Interviewer: How does a nanobody grip a surface where greasy side chains lie among charged ones, which cost energy to pull out of water? That is the problem on this CARD domain-containing protein from Trichoplax.

The target sequence is: MVLSKYITDIIDKEYPQILSDVPLVDIVFDLRSIGLISDDEVDKLKDGCQSNKERIFHFIKILKSRSDDNYFQFCCILKDSQVTHIQDLGRKLEIEANASRNERDNLTSRNQATSSRTKASKSNI

The starting nanobody is: QVQLVETGGGLVQPGGSLRLSCTASGFTISGRIATWYRQAPGKQRELVAVIMGNSNSTNYTDSVRGRFTISRDNTKNMVYLQMNSLKPEDTAVYYCNVGSIRSWGQGTQVTVSS

Designer: The site is mostly helical, with the target's I34 and I77 flanked by acidic D30, D39 and D80. All structures and binding changes here are computed, and none is confirmed by measurement. Numbering runs sequentially along each chain, without an antibody scheme. Each trial is compared with the incumbent, the best design so far.

Interviewer: What comes of N to R at position 54, in CDR2?

Designer: The swap is predicted to boost binding, and becomes the incumbent. N54 concentrates on the target's D80. R54 gives up the hydrogen bond to that side chain but keeps the backbone bonds, adds one to the backbone of S81, and lies against S81 and Q82. Its longer reach probably lets it use the neighboring loop.

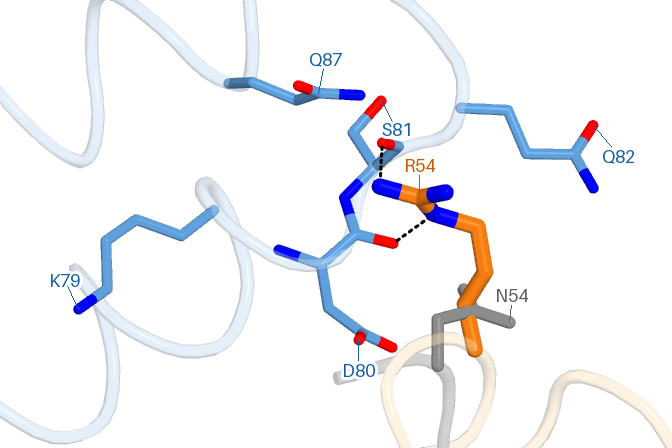
N to R at position 54 near the target's D80, S81 and Q82, with the old side chain gray, the new one orange and target residues blue. The close-ups each come from a single predicted structure, whose polar contacts are dashed; some don't hold up in repeat predictions, and the text doesn't count them.

Interviewer: And R to K at position 54, with S to K at position 100 in CDR3?

Designer: Together they are predicted to diminish binding. K100 gains a salt bridge to the target's D30, where serine only grazed F29. But K54 merely rests on D80, and the binder's 53 to 55 stretch loses its hydrogen bonds there. That loss may outweigh the new bridge, though neither swap is isolated.

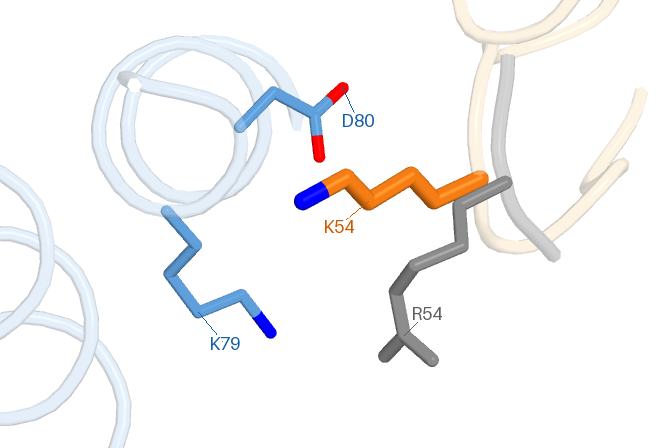
R to K at position 54 near the target's K79 and D80, with the old binder laid onto the new pose.

Interviewer: What about I to K at position 33, in CDR1?

Designer: This is predicted to diminish binding sharply. I33 rests against the target's D30 and I77, while the lysine variant has no dependable placement. Despite the nearby acid, a charge probably sits poorly against I77.

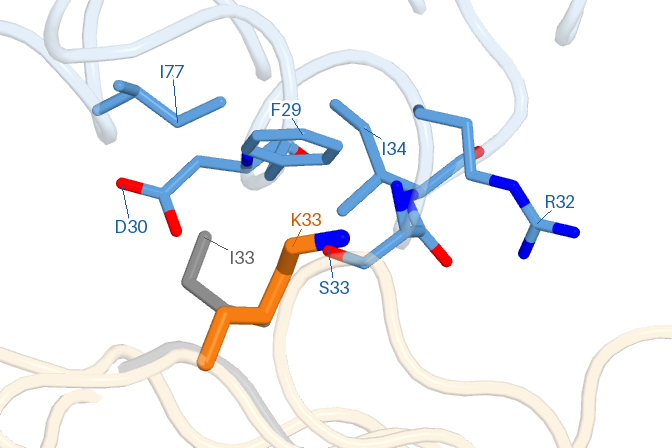
I to K at position 33 near the target's D30, I34 and I77, with the variant laid onto the earlier design's pose.

Interviewer: Take G to S at position 53 and T to K at position 58, both in CDR2.

Designer: The pair is predicted to diminish binding. The nanobody sits differently, and the backbone bond from G53 to the target's D80 gives way to a faint touch between S53 and D30. Position 58 has no stable contact either way, and the cause of the shift is unclear.

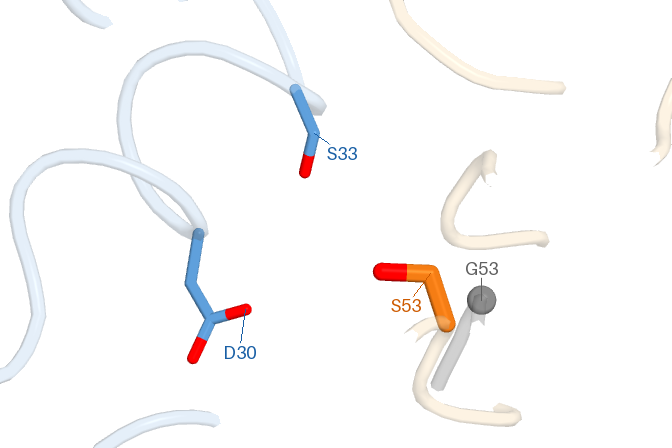
G to S at position 53 near the target's D30 and S33, with the old binder laid onto the new pose.

Interviewer: How about R to G at position 54 and N to G at position 56?

Designer: They are predicted to diminish binding greatly, leaving no reliable pose. N56 has no lasting contact, but R54 spans the target's D80 to Q82. Removing that side chain and making CDR2 more flexible could both contribute.

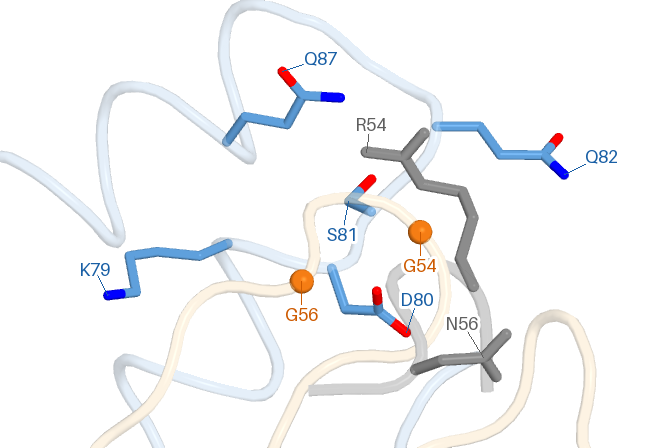
R to G at position 54 and N to G at position 56, with the target's D80, S81 and Q82.

Interviewer: What happens with R to I at position 102, in CDR3?

Designer: Binding is predicted to diminish. In the incumbent, R102 lies along the target's R32 and forms a salt bridge with D43. Isoleucine only brushes R32 and D39, apparently lacking the reach and charge for this acidic patch.

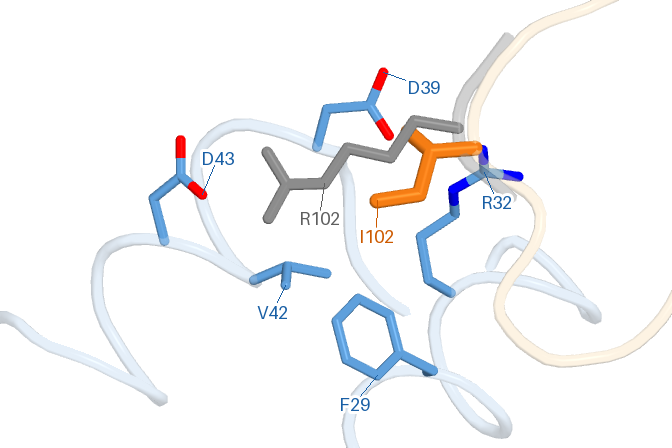
R to I at position 102 near the target's R32, D39 and D43.

Interviewer: And M to I at position 52, in CDR2?

Designer: That swap is predicted to diminish binding severely. M52 nestles against the target's C76 and D80, but with isoleucine no trustworthy pose emerges. Both are hydrophobic, so shape is the likely issue: methionine is slender and flexible, while isoleucine branches beside the backbone.

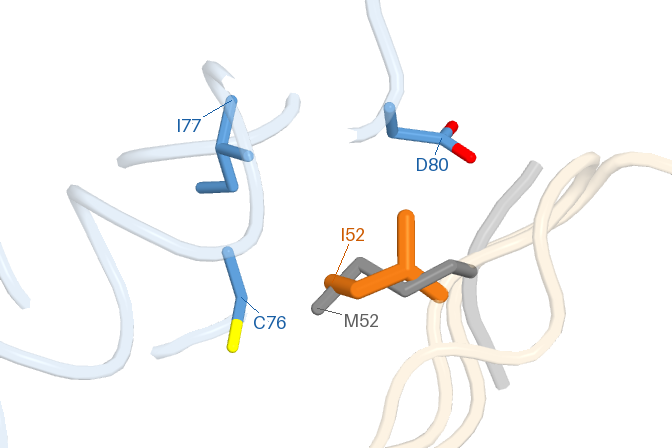
M to I at position 52 near the target's C76, I77 and D80.

Interviewer: Consider G to K at position 53 with S to R at position 100.

Designer: The combination is predicted to boost binding, and both swaps enter the incumbent. K53 keeps the backbone bond to the target's D80 and adds a salt bridge to D30. R100 settles against F29, which serine hardly reached. The framework's Y37 also bonds to the backbone of the target's G35. Charge pairing and fuller packing are both plausible causes, and the credit cannot be divided.

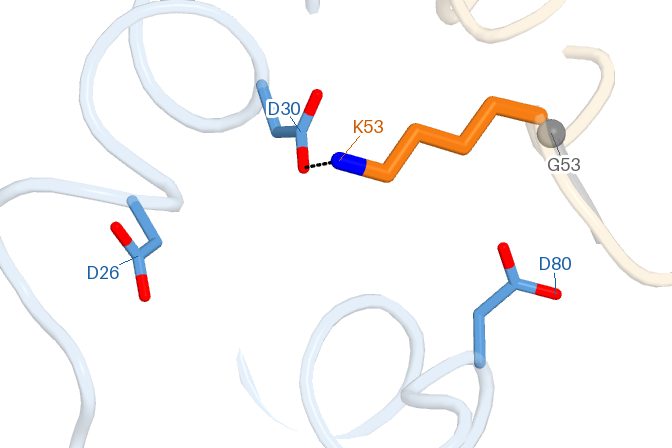
G to K at position 53 near the target's D26, D30 and D80.

Interviewer: From there, what about I to K at position 33 with T to S at position 58?

Designer: These are predicted to diminish binding steeply. I33 now touches the target's D30, S33 and I77, T58 holds nothing steadily, and the variant finds no convincing pose. Lysine at 33 did the same alone, making it the likelier cause.

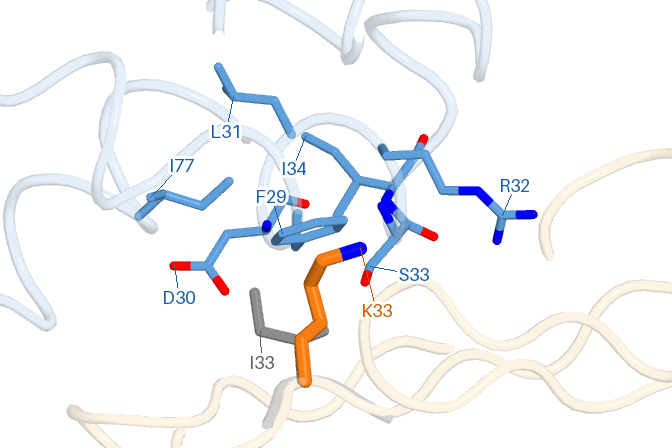
I to K at position 33 near the target's D30, S33 and I77, with the variant laid onto the earlier design's pose.

Interviewer: And K to P at position 53 with S to T at position 55?

Designer: Those swaps are predicted to diminish binding. T55 retains serine's hydrogen bonds to the target's D80, but P53 loses both the D30 salt bridge and the backbone bond to D80. Proline has neither a charge nor a backbone NH, so I suspect it. The binder's R102 also parts from the target's D43.

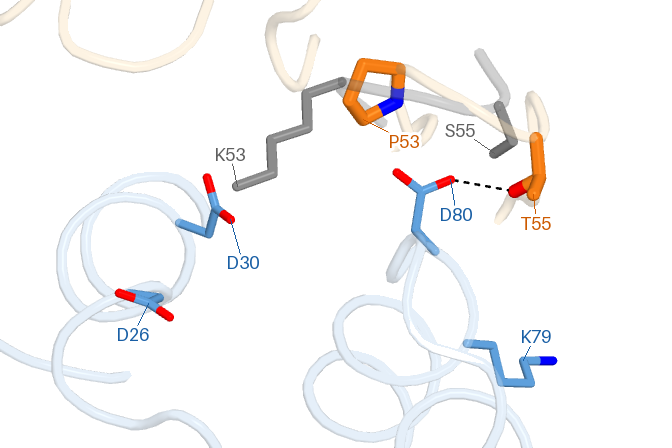
K to P at position 53 and S to T at position 55, near the target's D30 and D80.

Interviewer: What of S to T at position 55 with I to N at position 101, in CDR3?

Designer: Predicted binding is essentially unchanged, so the incumbent stays. Threonine keeps a hydroxyl and the bonds to the target's D80. N101 loses the backbone bond that I101 makes to the target's R32, with no evident net cost.

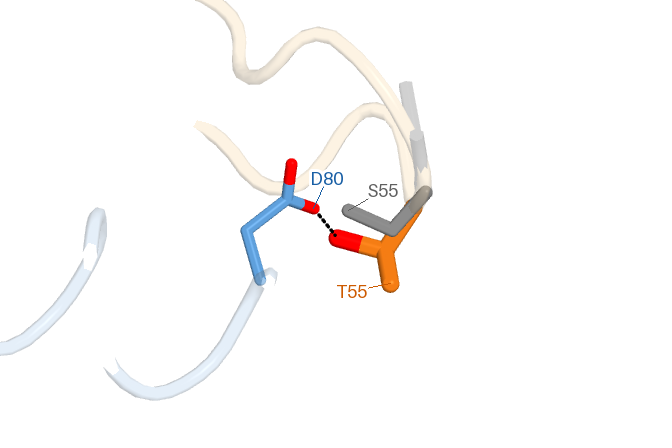
S to T at position 55 beside the target's D80.

Interviewer: T to Q at position 58?

Designer: It is predicted to leave binding about the same and is not kept. Neither residue engages the target consistently, which probably explains the indifference.

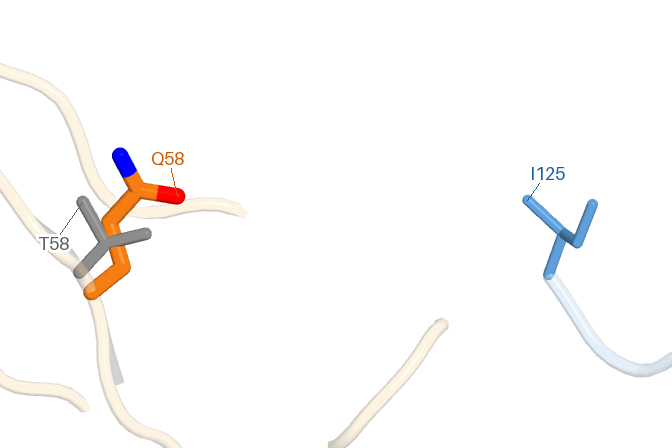
T to Q at position 58, with the target's I125.

Interviewer: How does I to M at position 33 fare?

Designer: Binding is predicted to hold level, and the incumbent stands. M33 drops the contact with the target's S33 but still covers D30 and I77, suggesting that another sizeable hydrophobic side chain can do this job.

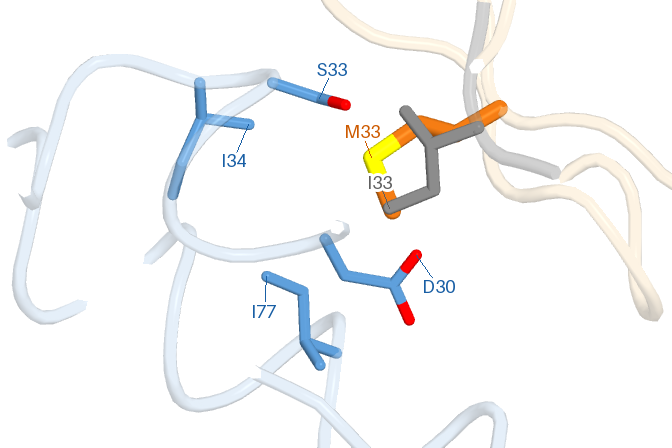
I to M at position 33 near the target's D30, S33 and I77.

Interviewer: And G to Y at position 99, in CDR3?

Designer: Tyrosine is predicted to diminish binding. It meets the target's F29, and the binder's N59 picks up Q73, but glycine's backbone bond to the target's S33 disappears. The ring may keep the loop from approaching closely.

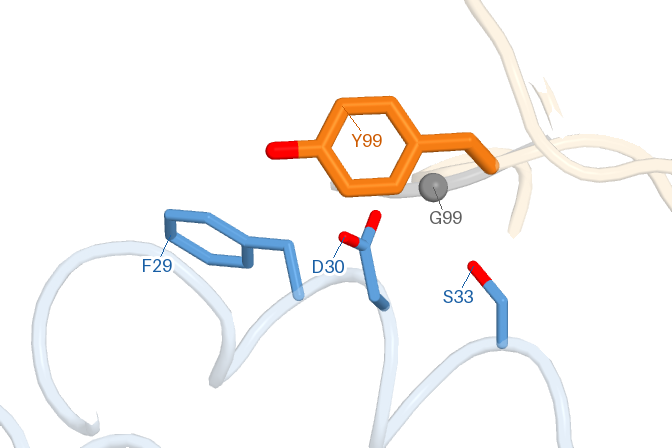
G to Y at position 99 near the target's F29, D30 and S33.

Interviewer: What about S to A at position 55 with R to G at position 102?

Designer: This pair is predicted to diminish binding heavily. A55 keeps its backbone bond to the target's D80 but has no hydroxyl to offer. G102 loses arginine's contacts, including salt bridges to D39 and D43, and the binder's Y37 lets go of the target's S33 and G35. New packing on I34 and Q73 apparently cannot compensate for weakening separate anchors at once.

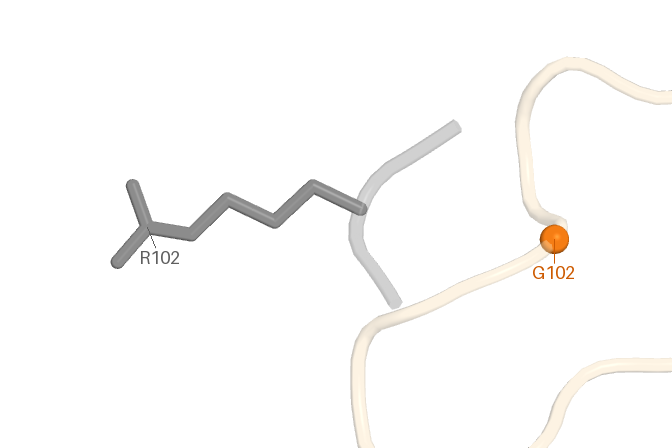
R to G at position 102, with the old binder laid onto the new pose and no target residue close enough to draw.

Interviewer: I to P at position 33?

Designer: Proline is predicted to diminish binding drastically. Isoleucine's packing on the target's D30, S33 and I77 gives way to no credible pose. The short, rigid ring may underfill the space or distort CDR1.

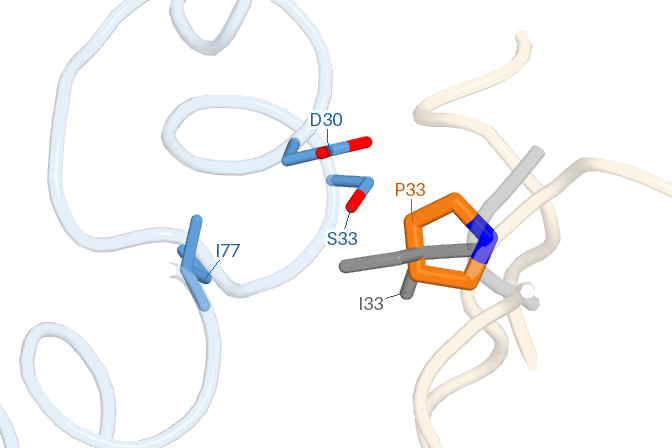
I to P at position 33 near the target's D30, S33 and I77.

Interviewer: And I to M at position 33 with S to T at position 55?

Designer: Together they are predicted to boost binding, and both are kept. M33 stays on the target's D30 and I77 while leaving S33, and T55 preserves the D80 bonds. Elsewhere, the binder's N59 engages Q73 and its D62 backbone bonds to D69, though R102 loses its bridge to D43. Neither swap showed a benefit earlier, and their own contacts do not explain this one. A small resettling of the interface may be responsible.

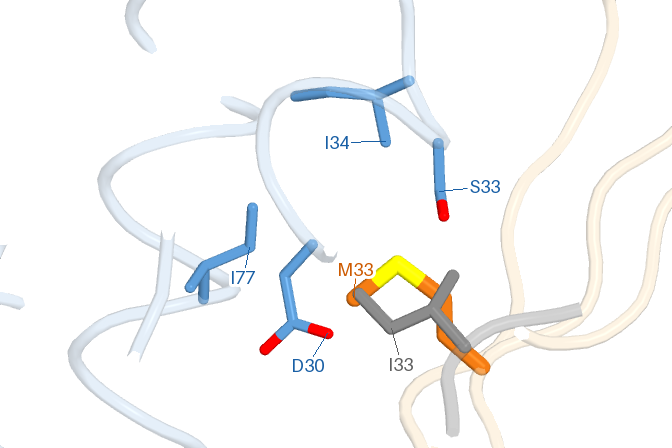
I to M at position 33 near the target's D30, I34 and I77.

Interviewer: Which design comes out best overall?

Designer: That last one, which carries M33, K53, R54, T55 and R100. It has a confidently modelled interface and is predicted to bind far better than the start.

Its sequence is: QVQLVETGGGLVQPGGSLRLSCTASGFTISGRMATWYRQAPGKQRELVAVIMKRTNSTNYTDSVRGRFTISRDNTKNMVYLQMNSLKPEDTAVYYCNVGRIRSWGQGTQVTVSS

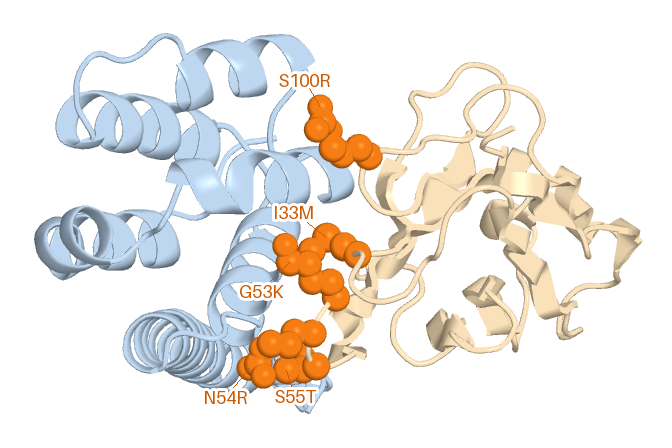
The whole final complex, with the target pale blue, the binder pale orange and side chains that differ from the start as orange spheres.

Interviewer: So what does this target want from a binder?

Designer: The predictions favor a hydrophobic center with polar anchors around it. In the binder, that means methionine or isoleucine at 33 against the target's I77, methionine at 52 against C76, and the framework's L47 and V50 over I34, with Y37 bonding to the nearby backbone.

CDR2 does best wrapped around the target's D80, with lysine at 53 also reaching D30, arginine at 54 extending to Q82, and a hydroxyl at 55. In CDR3, the models prefer glycine at 99, arginine at 100 against F29, and arginine at 102 facing the acidic D39 and D43.

They disfavor lysine or proline at 33, isoleucine at 52, tyrosine at 99, and changes that strip away the D80 bonds or the charge at 102. Positive charge appears useful at the edges, provided the central packing and backbone hydrogen bonds survive.